# Designing a minibinder for a strand edge of LexA

The site on the bacterial repressor LexA poses a mixed chemical problem: a strand edge offers backbone hydrogen bonds and nonpolar side chains, while charged and polar groups surround it. A binder must cover the nonpolar surface and accommodate those neighbors. All structures and outcomes here come from computation, with no assay behind them.

Target sequence: MSKDIKLTQKQEEFFNVLADYIRREKIPPTNREILKTMGLKSPRSVAQYLDVLEEGGYIQRGKGARNIKIIKSPYDNSNSGKTIKVPILGYVPCGAPFLAEENIESCVVVSEKIAKPPYKYFMLRTVGDSMNKAGINDGDLVLVRQQMTANSGDIVVALIDDEATIKQLRLHKDYITLEPNSTNADHCPIVLERDFRIQGVVVRSMPEL

Starting sequence of the 70-residue binder: PPPPPPPPYPVEVAVIELGGFTIRLFRNPGGSYSFKAKRLDGSPLTPEEEEEAEEAAVEEIRKVREAEAQ

Structure prediction before any mutation:
């Protein structure tokens, strides 16, 4: 059965990561390895993505633990990209070292088209709904580019009282605000000095399902 | 004796009444501020009213900081 299913952005990202895993490791992952590598919370989420990819003709699944075969290449254009491993952090530390092993829960493989060199990246699992109007929902993973400054309108990760928060940054002449973008009116904007340093800029979110 | 450490939670430091809505200003333990603007009836502020609330909160922060610098 031939199906011409166009993937959503998140489904395409999942497919790219899966294909990169197979290319690098030379062996298809198990569903458990996909769950860990992709930073997904639920085996149901893995199954749903794989079902969509198989329905669309992007993969074929056989029998056995390592049953995935790529049919349509996600890199079937002149812009096929490399991948990098991006750590998922349990918390954002106030100082260095930022990527100490005890802070790293797991890793996710991400295309260099999304996680562009020479920047350093990390992921956080979001809690709450302060940014749900920006498409960042409770339990999503966010890909964060490490940097200390951002442009007005960027979604940023900041440490407020030693806790990581994700907000939309607005620059003013003498101050900055970190603003929620949420259907929940209980979230509060935060006012900071103009020279405040952020932890990074959110470049992508990924659903957990 | 040294002053006591600030509380480990946000503390309300001002309430500002402006144009039919109120602004509650909080000081966070690390020294940043947050604010919340609401009408008594819970209806949403317009974008212009939200900007007005922000400006009022910033002005009040300046007053609080000046008082603390005494």
């Amino acid at each position: 059965m031939s199906k011409d299913i166009k993937l959503t952005q998140k489904q395409e990202e999942f497919f790219n990561v899966l294909a990169d895993y197979i290319r690098r490791e030379k062996i298809p992952p198990t569903n458990r390895e996909i769950l860990k590598t992709m930073g997904l919370k639920s085996p149901r989420s893995v199954a749903q993505y794989l079902d969509v990819l198989e329905e669309g003709g992007y993969i074929q699944r056989g029998k056995g633990a390592r049953n995935i075969k790529i049919i349509k290449s996600p890199y079937d254009n002149s812009n096929s990209g490399k991948t990098i491993k991006v750590p998922i952090l349990g918390y954002v530390p106030c100082g260095a070292p930022f990527l100490a092993e005890e802070n790293i829960e797991s890793c996710v493989v991400v295309s260099e088209k999304i996680a562009k060199p020479p920047y350093k990246y990390f992921m956080l699992r979001t809690v709450g709904d302060s940014m749900n109007k920006a498409g960042i929902n409770d339990g999503d993973l966010v890909l964060v580019r490490q940097q200390m400054t951002a442009n007005s309108g960027d979604i940023v990760v900041a440490l407020i009282d030693d806790e990581a928060t994700i907000k939309q940054l607005r620059l003013h002449k003498d101050y900055i605000t970190l603003e929620p973008n949420s259907t929940n009116a209980d979230h509060c904007p935060i006012v900071l000095e103009r020279d405040f340093r952020i932890q990074g800029v959110v470049v992508r979110s990924m659903p957990e399902l | 004796p040294p002053p006591p450490p600030p509380p480990p939670y946000p503390v309300e430091v001002a309430v500002i009444e402006l144009g039919g809505f109120t602004i509650r200003l909080f000081r966070n333990p690390g020294g940043s501020y947050s604010f919340k603007a609401k009408r008594l009836d819970g209806s949403p502020l317009t974008p212009e009213e939200e900007e007005e609330a922000e400006e009022a909160a910033v002005e009040e922060i300046r007053k609080v900081r000046e008082a603390e610098a005494q």

Initially, the binder's third strand pairs with the target's Pro189 and Val191, its helix lies across the target's Tyr175, and a loop reaches the target's Asp161. This is the first lead, and each design modifies the current lead. Substituted residues always belong to the binder.

## Lysine in place of Ser34

Ser34, in the third strand, rests against the target's Ile190. With lysine in place, the target is predicted to be engaged better than by the starting design. Lys34 keeps that contact and also reaches the target's Cys188, perhaps because its longer hydrocarbon stem covers more surface. This design becomes the current lead.

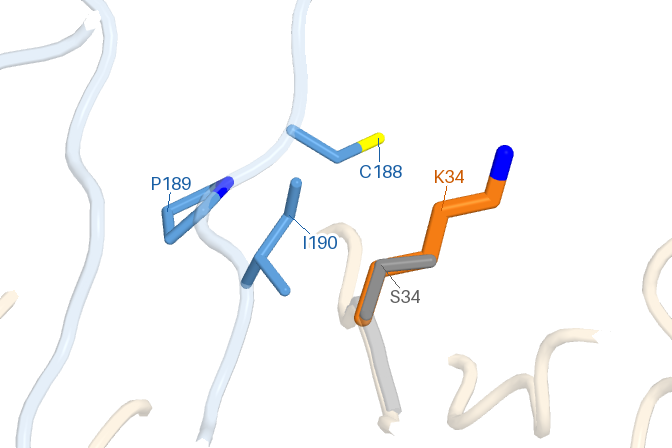
Lysine in place of Ser34 near the target's Cys188, Pro189 and Ile190, with the old side chain gray, the new one orange and target residues blue. Throughout, dashed lines are the polar contacts of just the one model drawn; only those that persist from model to model count as bonds in the text.

## Arginine in place of Tyr33

Tyr33 pairs backbone to backbone with the target's Val191. The computed effect of arginine on binding is strongly unfavorable, and the lead stands. No reliable placement on the target emerges. Arginine could make the same backbone bond, so the contacts do not explain the loss; the ring may help support the strand.

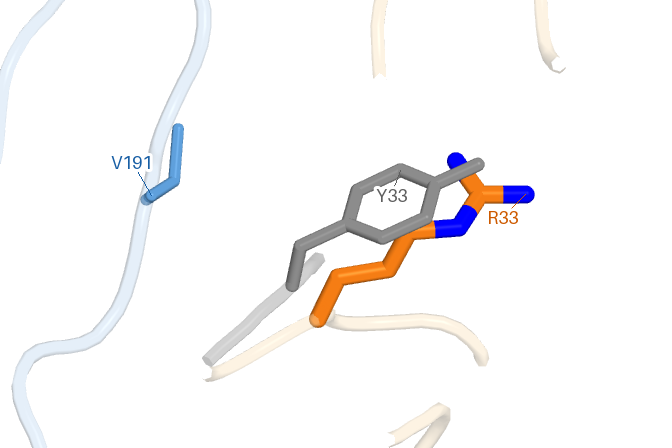
Arginine in place of Tyr33, with the target's Val191.

## Arginine in place of Phe35, valine in place of Ile61

Phe35 bonds to the backbone of the target's Pro189 and lies against both it and Val191. Ile61, in the helix, also touches that valine. The prediction for this pair is much worse binding, so neither is kept. The complex has no dependable geometry. A charge on this nonpolar patch is plausibly costly, though shortening residue 61 may also contribute.

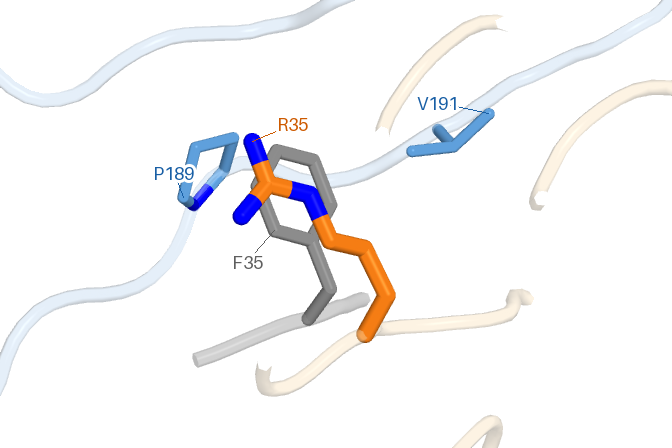
Arginine in place of Phe35, with the target's Pro189 and Val191.

## Phenylalanine in place of Val58, methionine in place of Ile61

These helix residues meet the target separately, Val58 at Tyr175 and Ile61 at Val191. In this model, the pair appears to leave the binder far better at binding, and the design becomes the current lead.

Phe58 spans the target's Asp174, Tyr175, Val191 and Glu193, while Met61 stays on Val191. The binder's Ser32 takes over the target's Asp161 from Pro29 and Gly30. A backbone hydrogen bond from the binder's Glu55 to the target's Tyr175 appears, and Glu54 loses its bond to that tyrosine. The ring probably fills space that valine leaves open, but the substitutions share the credit.

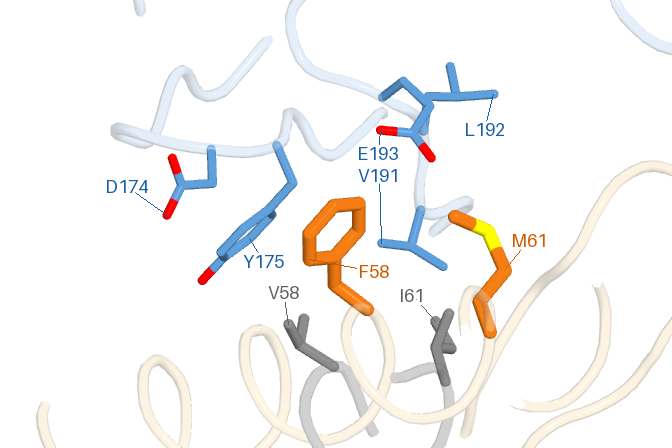
Phenylalanine in place of Val58 and methionine in place of Ile61, with the target's Asp174, Tyr175, Val191, Leu192 and Glu193.

## Proline in place of Leu25, glycine in place of Asn28

In the second strand, Leu25 only grazes the target's Val191, and Asn28 its Asp161. The variant's modelled grip loosens sharply, and both substitutions are dropped. Its position on the target is uncertain. Proline removes a backbone hydrogen-bond donor and glycine adds flexibility, so either could unsettle the binder's sheet.

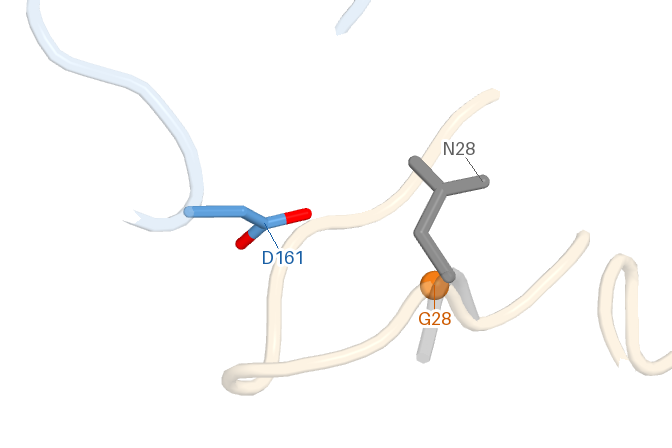
Glycine in place of Asn28 near the target's Asp161, with the variant laid onto the earlier design's pose.

## Tyrosine in place of Arg62

The helix residue Arg62, initially paired with the target's Asp174, forms a salt bridge with its Glu193 in the current lead. The tyrosine variant is predicted to lose much of its affinity and is set aside. Tyr62 finds no lasting target contact, suggesting that a neutral ring cannot replace a positive charge at this acidic rim.

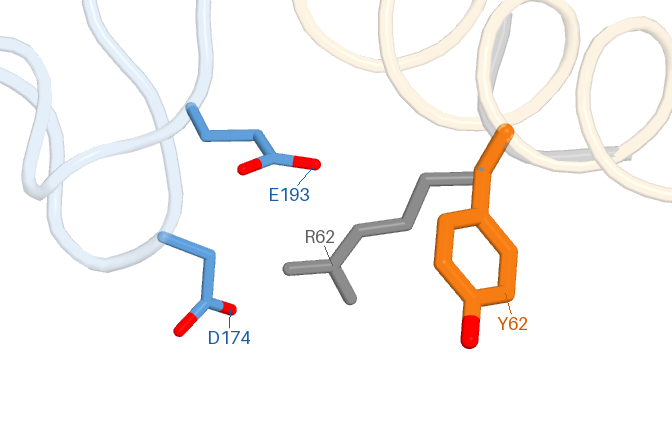
Tyrosine in place of Arg62, with the target's Asp174 and Glu193.

## Tryptophan in place of Lys34, leucine in place of Phe58

Lys34 lies along the target's Cys188 and Ile190, and Phe58 covers the patch around its Tyr175 and Val191. With both substitutions, predicted engagement is far poorer than for the current lead, which remains. No trustworthy complex results. Tryptophan may crowd the strand pairing, leucine may underfill the patch, or both.

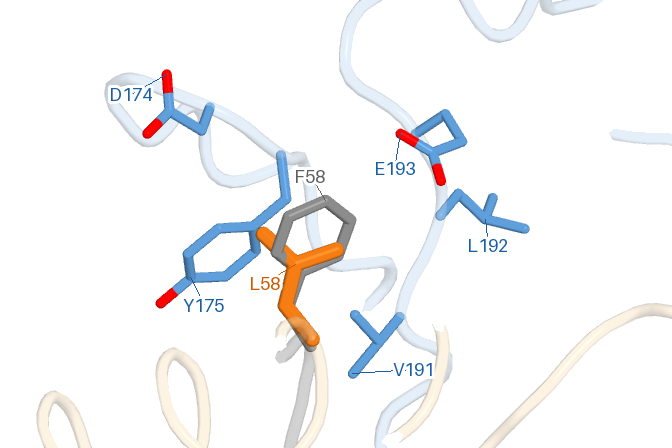
Leucine in place of Phe58, with the target's Asp174, Tyr175, Val191, Leu192 and Glu193.

## Proline in place of Lys36

Lys36, in the third strand, touches the target's Cys188. Proline has a strongly unfavorable computed effect on binding and is not retained. The binder cannot be placed with confidence. Proline's constrained backbone probably distorts the strand right beside Phe35, so this result says little about lysine's charge.

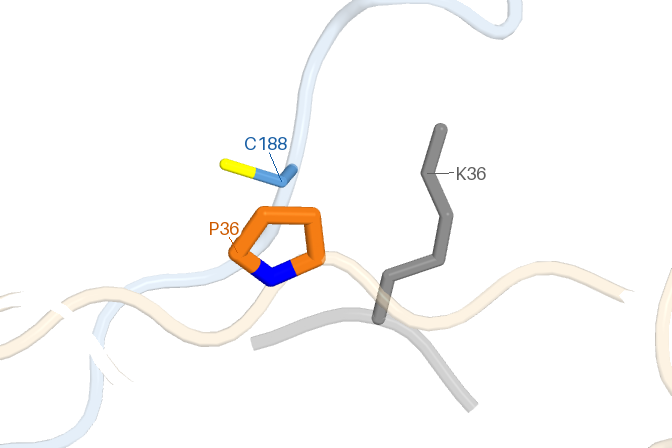
Proline in place of Lys36, with the target's Cys188.

## Leucine in place of Glu54

On the helix, Glu54 forms a salt bridge with the target's Arg170, hydrogen-bonds to its His172 and leans on its Tyr175 and Thr177. It also sits near the like charge of the target's Glu179. For leucine, the predicted verdict is much worse binding, leaving the lead unchanged. No clear binding arrangement emerges. A branched, nonpolar side chain may fit badly among these polar groups.

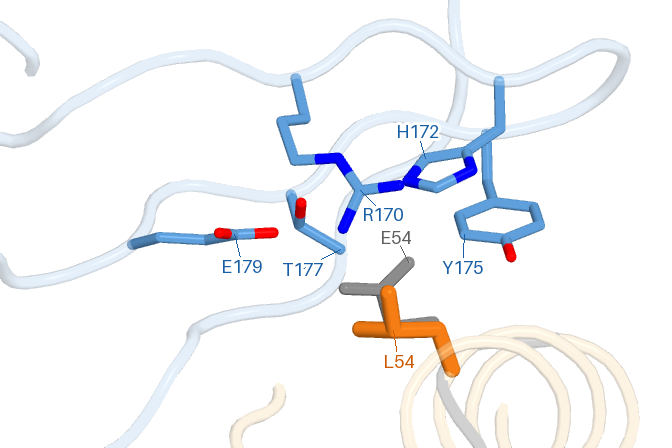
Leucine in place of Glu54, with the target's Arg170, His172, Tyr175, Thr177 and Glu179.

## Methionine in place of Glu55

Glu55 rests against the target's Tyr175 and hydrogen-bonds to it through the helix backbone. In this model, methionine appears to leave the binder about as good at binding, and the lead keeps glutamate. Met55 preserves both interactions, presumably because neither needs a carboxylate. The binder's Glu54 loses its salt bridge to the target's Arg170 with no evident net cost.

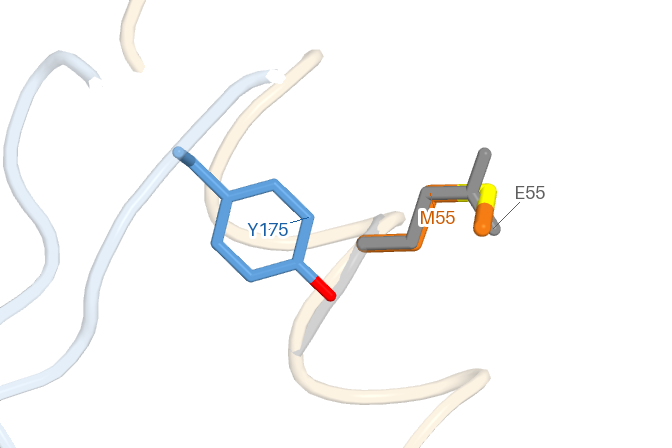
Methionine in place of Glu55, with the target's Tyr175.

## Arginine in place of Glu55, leucine in place of Phe58

Both original residues touch the target's Tyr175, with Phe58 extending to its Asp174, Val191 and Glu193. The variant's predicted grip loosens greatly, and neither substitution is carried forward.

Arg55 gains a salt bridge to the target's Asp174 but loses the backbone bond to Tyr175, and Leu58 covers only Tyr175 and Val191. The binder's Met61 shifts from the target's Val191 to Glu193, its Gly30 replaces Ser32 at Asp161, and its Glu54 regains a bond to Tyr175. Both designs containing Leu58 fare badly, which casts suspicion on losing the ring without isolating it.

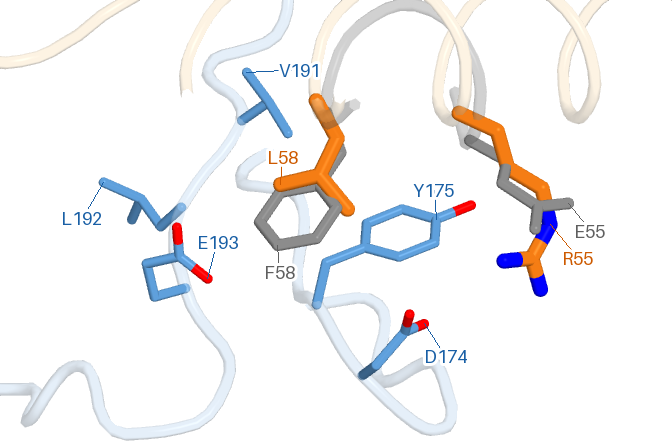
Arginine in place of Glu55 and leucine in place of Phe58, with the target's Asp174, Tyr175, Val191, Leu192 and Glu193.

## Alanine in place of Glu51, leucine in place of Ala57

On the helix, Glu51 contacts the target's His172, while Ala57 just brushes its Val191. This variant is expected to lose affinity heavily, so the lead holds. Its placement is unresolved. Alanine gives up a polar partner for the histidine, and leucine may need more room than position 57 offers.

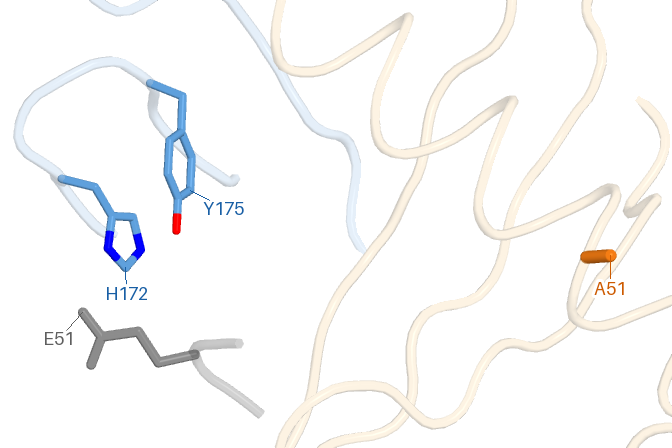
Alanine in place of Glu51 near the target's His172 and Tyr175, with the variant laid onto the earlier design's pose.

## Glycine in place of Phe35, arginine in place of Lys36

Phe35 covers the target's Pro189 and Val191, and Lys36 meets its Cys188. With this pair in place, modelled engagement falls far below that of the current lead, and both are discarded. No convincing complex forms. Glycine is the likelier cause, since it removes the ring and loosens the strand, whereas arginine resembles lysine. Neither is tested alone.

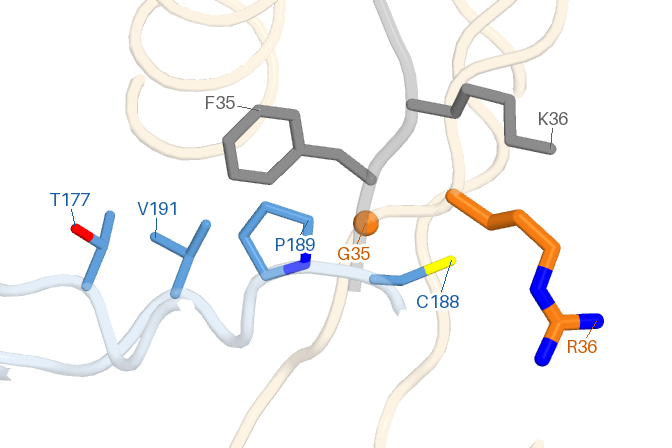
Glycine in place of Phe35 and arginine in place of Lys36, with the target's Thr177, Cys188, Pro189 and Val191.

## Tryptophan in place of Leu25, methionine in place of Ala57

Leu25 and Ala57 each make only glancing contact with the target's Val191. The pair's predicted effect on binding is strongly unfavorable, and the lead stays. The binder's location is again uncertain. Such slight contacts explain little, but added bulk could disturb how its helix sits against its sheet.

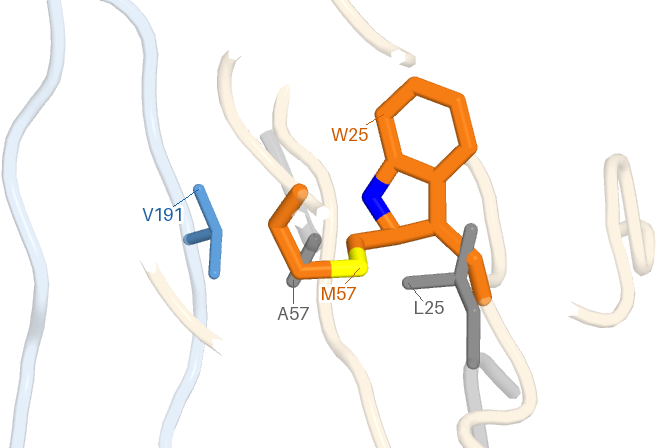
Tryptophan in place of Leu25 and methionine in place of Ala57, with the target's Val191.

## Alanine in place of Lys34, serine in place of Glu54

Lys34 touches the target's Cys188 and Ile190. Glu54 engages the target's Arg170, His172, Tyr175 and Thr177, close to its Glu179. The prediction here is better binding, making this design the current lead.

Ala34 only skims the target's Cys188, Pro189 and Ile190. Ser54 gives up the salt bridge, but sits against the target's Tyr175 and hydrogen-bonds to it. Serine may relieve repulsion from Glu179 while retaining the polarity that leucine lacks. Lysine's earlier advantage over serine at position 34 might reflect removal of the hydroxyl as much as added reach. Neither substitution can be credited separately.

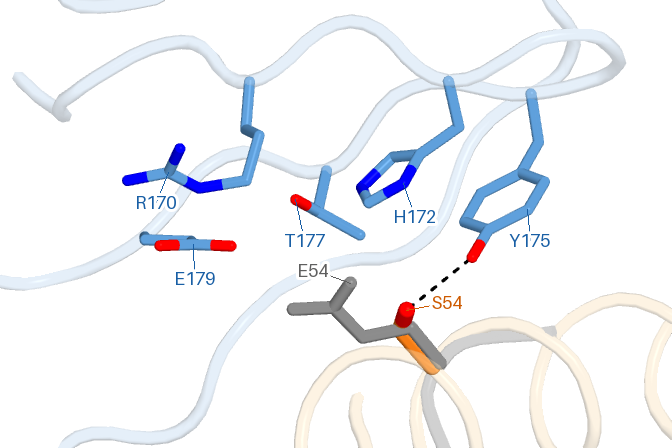
Serine in place of Glu54, with the target's Arg170, His172, Tyr175, Thr177 and Glu179.

## Methionine in place of Phe35, histidine in place of Phe58

Both phenylalanines touch the target's Val191, with Phe35 also on its Pro189 and Phe58 on its Asp174, Tyr175 and Glu193. In this model, the pair appears to leave the binder much worse at binding, and the lead is retained.

Met35 keeps the same contacts. His58 loses the target's Asp174 but hydrogen-bonds to Glu193. The binder's Glu50 gains a salt bridge to the target's Arg170, and its Met61 now touches Glu193. The contacts alone do not explain so large a loss; the phenyl rings may bury nonpolar surface more effectively.

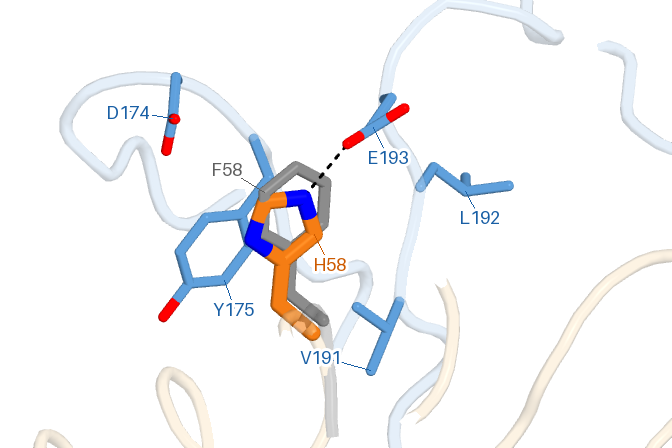
Histidine in place of Phe58, with the target's Asp174, Tyr175, Val191, Leu192 and Glu193.

## The resulting design and what LexA asks of a binder

The best design carries Ala34, Ser54, Phe58 and Met61. It is predicted to bind far better than the start, with a confidently modelled interface.

Final sequence: PPPPPPPPYPVEVAVIELGGFTIRLFRNPGGSYAFKAKRLDGSPLTPEEEEEASEAAFEEMRKVREAEAQ

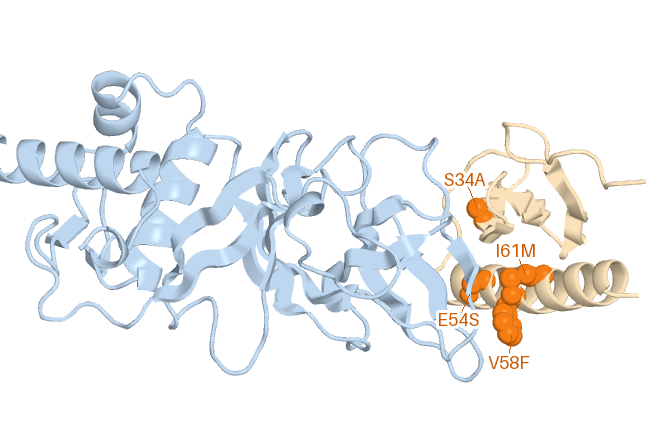
The whole final complex, with the target pale blue, the binder pale orange and side chains that differ from the start as orange spheres.

The predictions favor an intact binder strand, with Tyr33 and Phe35 pairing with the backbone of the target's Val191 and Pro189, and Gly31 and Ser32 bonding to its Asp161. They favor phenylalanine at binder positions 35 and 58, alongside Met61, to cover the target's Pro189, Val191 and Tyr175, although the evidence comes from paired substitutions.

At the rim, the favored binder has a small polar residue at 54 against the target's Tyr175, Glu51 bonding to its His172, and Arg62 and Arg65 facing its Glu193. Binder position 34 accommodates lysine or, together with Ser54, alanine, and position 55 accepts glutamate or methionine.

The predictions discourage proline in the binder's strands, arginine at 33, leucine at 54 and tyrosine at 62. Less directly, they warn against extra bulk at 25 and 57, and against giving up either phenylalanine, even where a new salt bridge or hydrogen bond appears.